Nanobody design against a DUF5405 protein

The target is a DUF5405 domain-containing protein from Bacillales.

Target sequence: MNNTILKSNKNTYFVKYPINAHCEAEEILGYPITQLNDKNAGMFTFRTLMYVGLKYAGKVVPMEQAGDIMQEVIADKGMEYFTNEISKAISKSLTQQNNNTYKHNNGKKR

Starting nanobody, numbered sequentially like the target: QVQLQESGGGLVQAGGSLRLSCAASGSISNYANMGWYRQAPGKQREFVAISQVVGTLYAGSVKGRFTISRDNAKNTVYLQMNSLEPEDTAVYYCNVNDGDDDYWGQGTQVTVSA

Folding the sequences together gives this model.
């Protein structure tokens, strides 16, 4: 099982982002996770990512509780830690999507 | 199996600039997270800058002075360091994470003289 771990001082949480997490996040956000950037990656975006990440790792909680868990992790471990662990989890799933996006035309591409 | 090679460190006067490079050998996803950390003597390693799937993040102490960029065709991440100060003196480490594995370079020394 390839869950990503998010820790606080008191708790351990698990997140993952299979295709259904991407679909649900896109529905909530109004744009695909592949279009994240500094302008649209605000706290609503991060809470949405936390919510779907927890859900598809087996922990379904209300959106507000996902925000509270996010706050707990950030308070204990910092924003850099939080974004890094979330980005690792998404990076793993997007590697599979990126491979599907690069269609192989006839012959080898160089 | 990714190997990282930092370059571009050296000695510079305060107010000067340096550009660090980190070339990765092997295959790296375009969605890998690539960044820079630093460690001054007697201090803990600290975050500097990282290009992540969710965006770019800078440590508060370097924001506005340092710029991270990357060239996926060359598997290389860069750190442009402007307005350098003696407090920026450290060994700078490249970090790459592809979701499962964490890779670190051996570091490059940056020394900023008054």
């Amino acid at each position: 099982m390839n869950n990503t771990i998010l820790k606080s001082n008191k708790n351990t949480y698990f997140v993952k982002y299979p295709i259904n997490a991407h679909c649900e996040a896109e529905e909530i956000l109004g744009y695909p996770i592949t279009q994240l950037n500094d302008k649209n990656a605000g706290m609503f975006t991060f809470r949405t990512l936390m919510y779907v990440g927890l859900k598809y790792a087996g922990k379904v909680v209300p959106m507000e509780q996902a925000g509270d868990i996010m706050q707990e992790v950030i308070a204990d471990k910092g924003m850099e830690y939080f974004t890094n662990e979330i980005s690792k989890a998404i990076s793993k799933s997007l590697t599979q999507q990126n491979n599907n996006t690069y269609k192989h035309n006839n012959g080898k591409k160089r | 199996q990714v190997q990282l090679q930092e370059s571009g460190g050296g000695l510079v006067q305060a107010g000067g600039s340096l550009r660090l490079s980190c070339a990765a050998s092997g295959s790296i996803s375009n969605y890998a997270n690539m960044g820079w950390y630093r460690q001054a003597p007697g201090k803990q390693r600290e975050f500097v800058a990282i290009s992540q799937v969710v965006g770019t993040l800078y440590a508060g102490s370097v924001k506005g002075r340092f710029t991270i960029s990357r060239d996926n065709a060359k598997n290389t991440v860069y750190l442009q360091m402007n307005s350098l100060e003696p407090e920026d003196t450290a060994v700078y480490y490249c970090n790459v994470n592809d979701g499962d594995d964490d890779y670190w370079g051996q570091g490059t020394q940056v020394t900023v003289s008054a």

All structures and binding effects described here are computed, not measured.

What does N30->L + G99->M do to the starting nanobody? Its N30, in CDR1, has no lasting target contact, while G99, in CDR3, grazes target K88, S91 and K92. The result is a large predicted loss, with no reliable binding pose. Methionine may crowd a spot that suits glycine, though either replacement could be responsible.

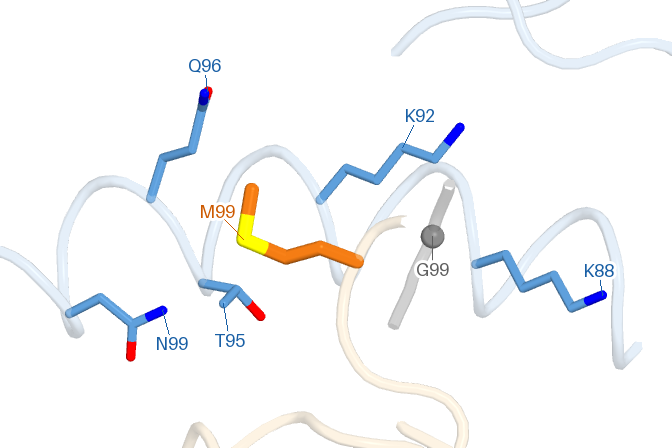
G99->M near target K88, K92 and T95, with the old side chain gray, the new one orange and target residues blue. In every panel, a dashed line is a polar contact in that particular model; the description keeps to bonds found in a majority of the models.

How does N30->W + D98->V fare? N30 lacks a steady partner, and D98 in CDR3 only brushes target S91 and K92. This mutant scores far below the start and cannot be placed with confidence. Such sparse original contacts do not explain the drop.

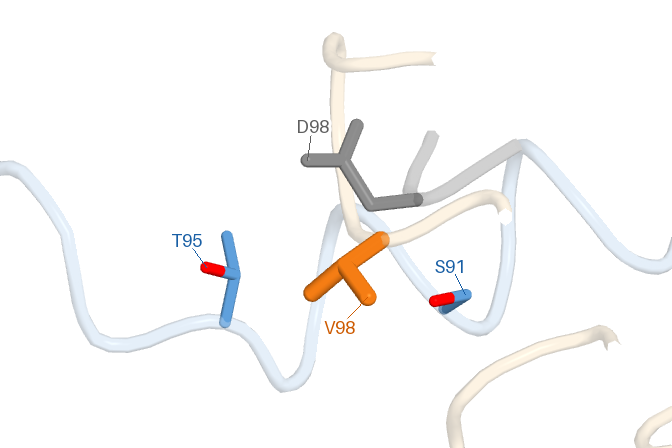
D98->V beside target S91 and T95.

What about V54->I + L57->I in CDR2? V54 rests against the hydrophobic target residues L36 and F46, and L57 against target E80. Predicted binding is about unchanged, so the start is retained. The longer I54 also reaches target T83 and I86, but I57 only skims E80 and T83, so the effects may cancel.

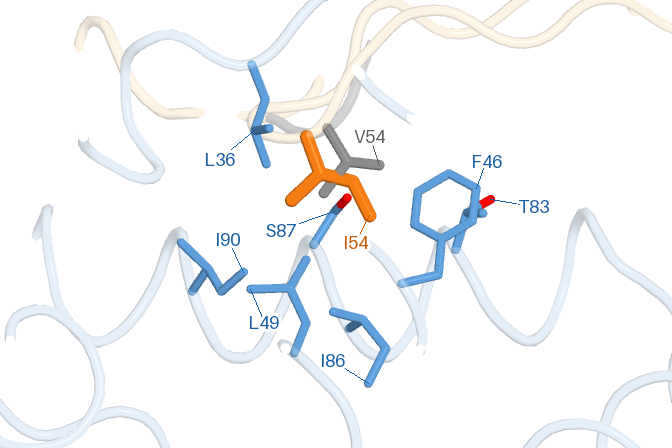
V54->I among target L36, F46, T83 and I86.

What follows from Y31->Q + I50->T + T56->K? Y31 in CDR1 lies against target L94 and hydrogen-bonds through its backbone to target S91. In CDR2, I50 grazes target N84 and the T56 backbone bonds to target D38. The calculation strongly disfavors this mutant and finds no dependable pose. Losing the aromatic ring beside L94 is one possible cause among the three changes.

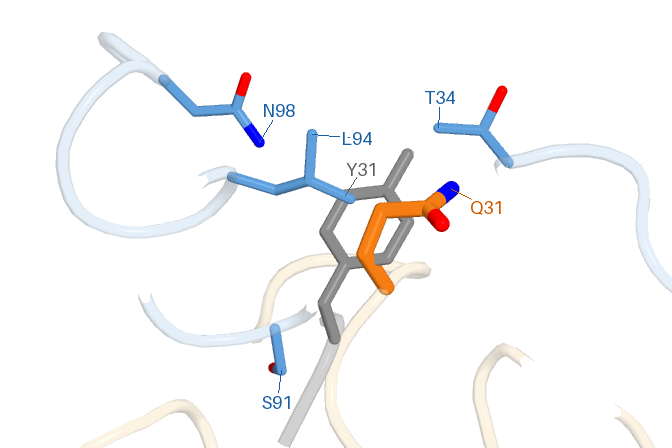
Y31->Q near target S91, L94 and N98.

How does CDR2 respond to Q52->Y + G55->R? Q52 hydrogen-bonds to target T83 and sits against T83 and S87, while G55 lightly contacts target D38. The pair is predicted to diminish binding sharply, leaving the pose uncertain. Both new side chains are bulky and may not fit against the target.

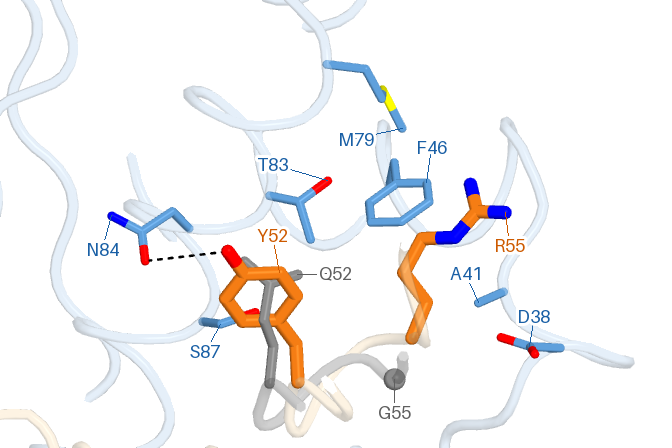
Q52->Y + G55->R with target D38, F46, T83 and S87.

What happens in CDR3 with N97->Q + G99->L? N97 leans on target K88, and G99 brushes K88, S91 and K92. The mutant scores below the start, without a trustworthy pose. Leucine, like methionine earlier, may intrude where glycine leaves room, although the longer Q97 could also matter.

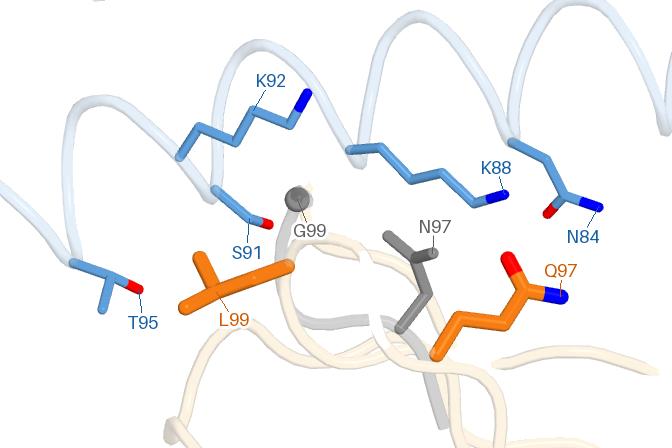
N97->Q + G99->L facing target K88, S91 and K92.

What is the effect of N33->Y + T56->H? N33 in CDR1 nestles against target S87 and hydrogen-bonds to its backbone, while the T56 backbone bonds to target D38. These replacements are predicted to be very harmful, and no convincing pose emerges. A ring may be too large for either close polar contact.

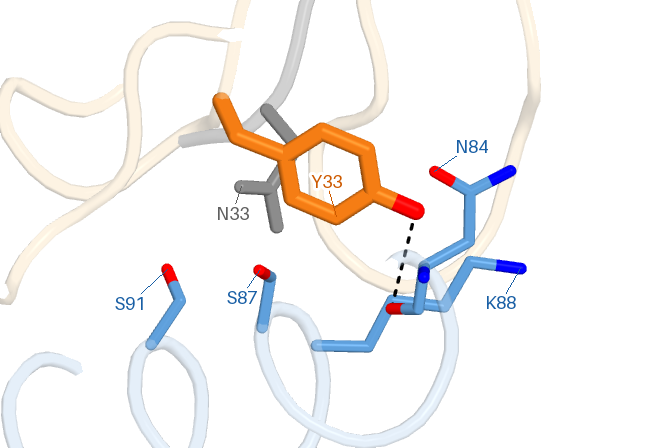
N33->Y near target N84, S87 and S91.

How does N97->T + G99->L compare? Again N97 starts against target K88, with G99 grazing K88, S91 and K92. A large loss is predicted, with the pose unresolved. Every mutant that enlarges G99 has lost ground, which suggests limited room or a need for glycine's flexibility, but none changes it alone.

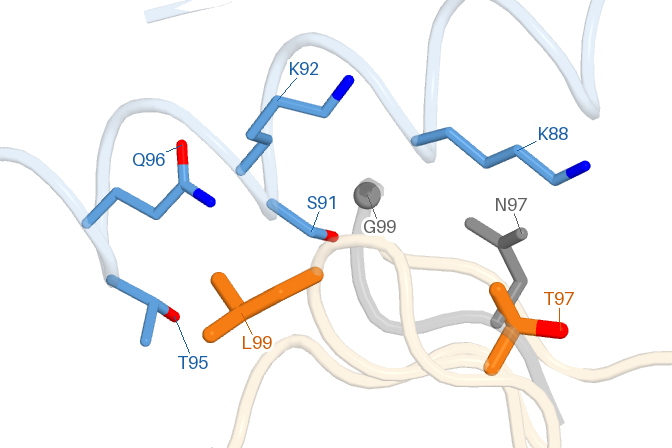
N97->T + G99->L alongside target K88, S91 and K92.

What comes of I50->M + V54->I? I50 hardly reaches target N84, and V54 meets target L36 and F46. The pair is favored by the calculation and carried forward as the best design so far. M50 has no steady target contact, while I54 extends to target T83 and I86, and binder N33 gains a hydrogen bond to target S91. Fuller hydrophobic packing may help, but V54->I also appeared in a neutral mutant, so it cannot take sole credit.

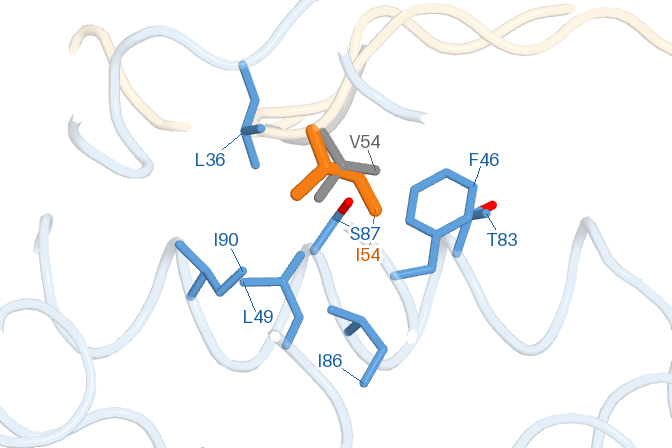
V54->I surrounded by target L36, F46, T83 and I86.

On this new background, what does Y31->G + D102->E do? Y31 now lies against target T34 and L94 and keeps its backbone bond to S91, while D102 in CDR3 skims target K88. The mutant scores far below the best design so far and has no reliable pose. Glycine removes the ring and may loosen CDR1, a likelier cause than the conservative acid swap.

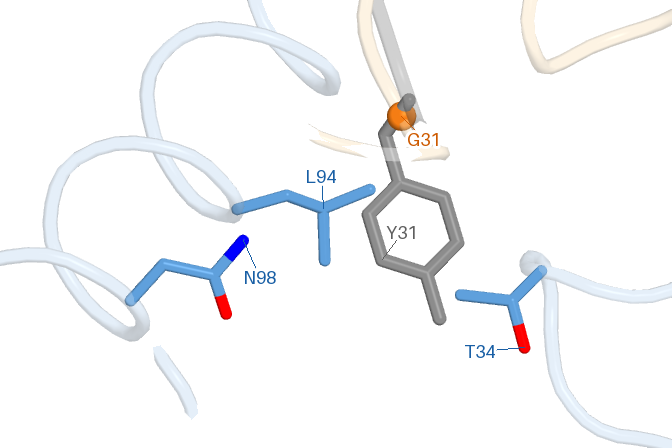
Y31->G near target T34, L94 and N98.

And Y31->A + A32->N in CDR1? Y31 contacts target T34, S91 and L94, whereas A32 only grazes S91. This is a predicted loss. A31 has no lasting contact, and N32 merely brushes target S91 and T95. Binder S29 also stops resting on T95, and binder D100 loses a hydrogen bond to target Q96. Together with the glutamine and glycine mutants, this suggests that the tyrosine ring helps seat the loop.

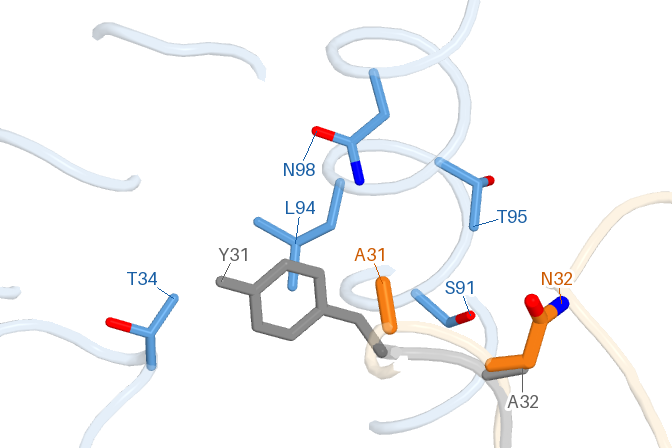
Y31->A + A32->N with target T34, S91, L94 and T95.

Where does Q52->T + G55->V + L57->I lead? Q52 hydrogen-bonds to target T83 and touches S87, G55 grazes target D38, and L57 rests on target E80. The trio is predicted to boost binding greatly and becomes the best design so far. The pose shifts: T52 hydrogen-bonds to target S87, V55 meets F46, and I57 lies along E80, T83 and N84. Binder I54 gives up T83 but gains target I90 and a backbone-to-backbone hydrogen bond with N37. Compact, branched side chains probably let CDR2 settle more snugly, though their separate shares are unknown.

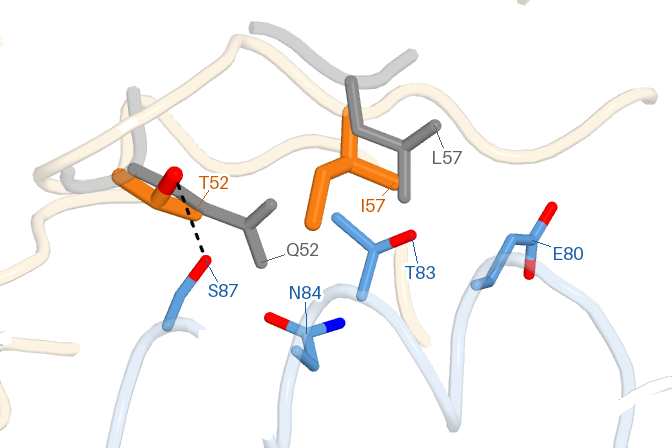
Q52->T + L57->I against target E80, T83, N84 and S87.

What does T52->K + V53->I do to that loop? T52 hydrogen-bonds to target S87, and V53 sits against target S87, I90 and S91. The calculation heavily disfavors the pair, and the pose becomes doubtful. Lysine removes the short hydroxyl side chain and isoleucine adds bulk, either of which could upset a close fit.

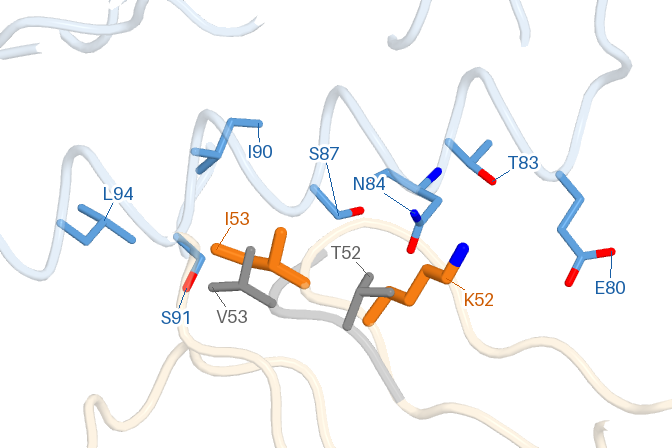
T52->K + V53->I near target T83, S87, I90 and S91.

How about A32->R + D100->Q? A32 brushes target S91, while D100 in CDR3 lies against target K92, forms a salt bridge with it and hydrogen-bonds to Q96. The outcome is a predicted gain, making this the best design so far. R32 still only grazes S91, and Q100 keeps just the Q96 bond. Binder D98 gains a backbone hydrogen bond to S91, while binder N33 loses its hold on S87. These contacts do not readily explain the gain, but the salt bridge appears dispensable.

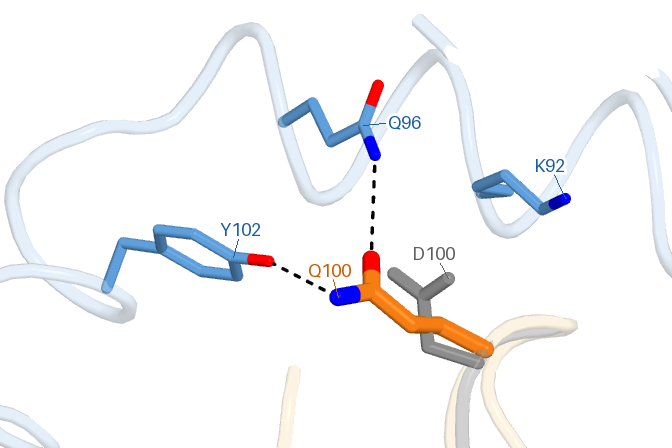
D100->Q beside target K92 and Q96.

What results from T52->A + I54->L? T52 hydrogen-bonds to target S87, while I54 contacts target L36, F46, S87 and I90 and pairs its backbone with N37. The mutant scores far below the best design so far. A52 cannot make the side-chain bond and hardly reaches S87. L54 picks up target L49 and I86 but loses F46 and the N37 bond. The hydroxyl, the branching pattern at 54, or both seem to matter.

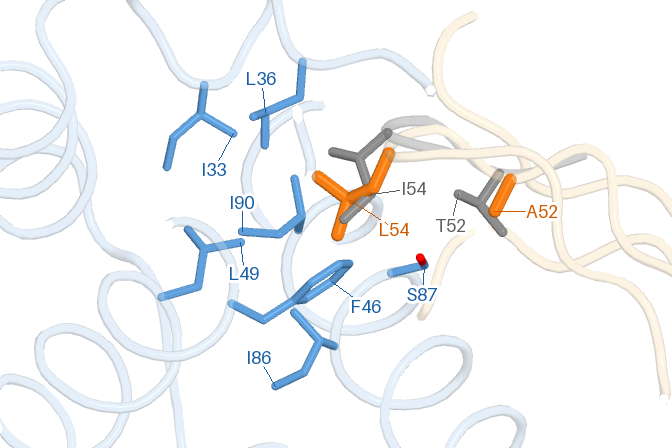
T52->A + I54->L with target L36, F46, L49, S87 and I90.

What does R32->N + V53->Q bring? R32 lightly contacts target S91, and V53 is set against target I90 and S91. The pair is predicted to be very harmful, with no credible pose. A longer, polar glutamine probably suits the hydrophobic I90 poorly, although N32 also featured in an earlier loss.

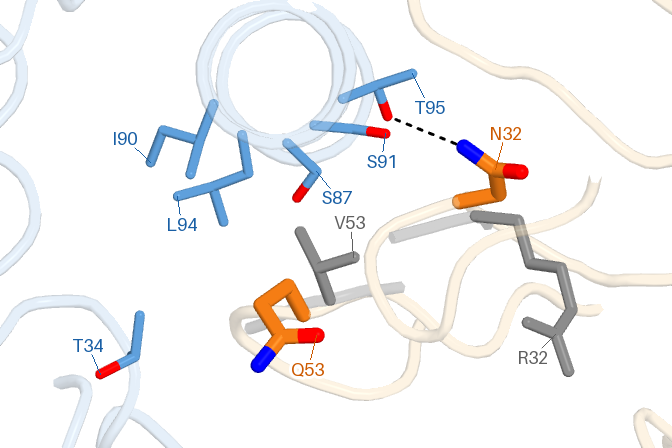
R32->N + V53->Q near target S87, I90 and S91.

What happens with S29->W + V55->Y + D98->S? S29 in CDR1 touches and hydrogen-bonds to target T95, V55 rests on target F46, and the D98 backbone bonds to target S91 and K92. Binding is predicted to diminish greatly, and the mutant cannot be placed reliably. Large rings may overfill sites held by small residues, and S98 could alter the shape of CDR3.

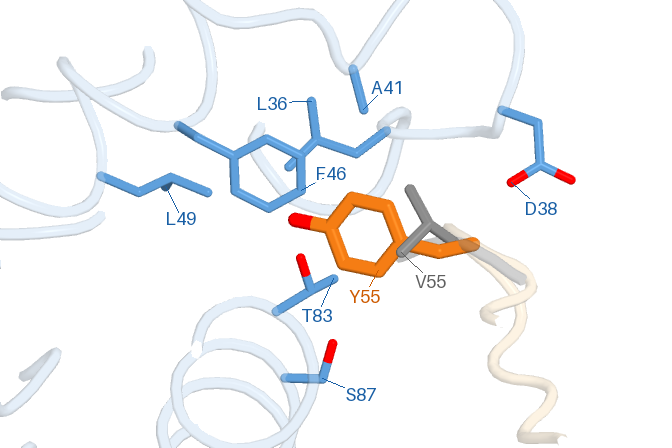
V55->Y, laid onto the earlier design's pose, near target L36, D38 and F46.

The overall best design carries A32->R + I50->M + Q52->T + V54->I + G55->V + L57->I + D100->Q. It scores far above the start, with a confidently predicted interface.

Final sequence: QVQLQESGGGLVQAGGSLRLSCAASGSISNYRNMGWYRQAPGKQREFVAMSTVIVTIYAGSVKGRFTISRDNAKNTVYLQMNSLEPEDTAVYYCNVNDGQDDYWGQGTQVTVSA

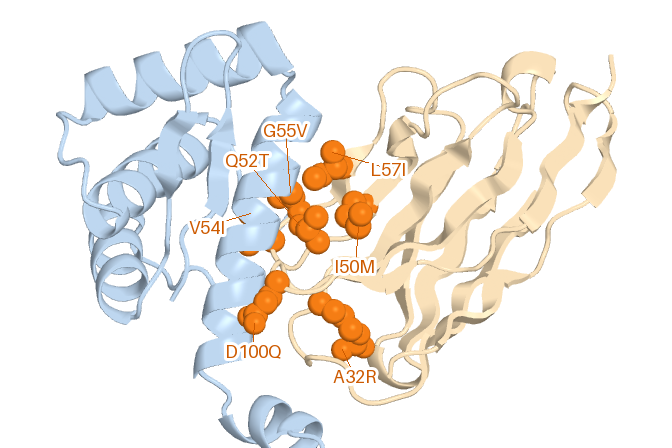
The whole final complex, with the target pale blue, the binder pale orange and side chains that differ from the start as orange spheres.

What does this target want from a binder? The predictions favor a compact, largely hydrophobic CDR2. Binder V53, I54 and V55 cover target L36, F46 and I90, while I57 lies along E80, T83 and N84, with framework F47 also against E80. Small hydroxyl side chains suit positions 52 and 56, bonding to target S87 and D38.

In CDR1, the predictions favor a small polar residue at 29 for target T95 and tyrosine at 31 against L94 and N98. In CDR3, they favor N97 against target K88, D98 with its backbone bonded to S91 and K92, glycine at 99, and a neutral glutamine at 100 bonding to Q96.

The calculations disfavor mutants that remove the Y31 ring, enlarge G99, swap I54 for leucine, or put bulkier side chains at 52, 53 or 56, or very large ones at 55. Since every mutant combines replacements, these preferences for single positions remain inferences.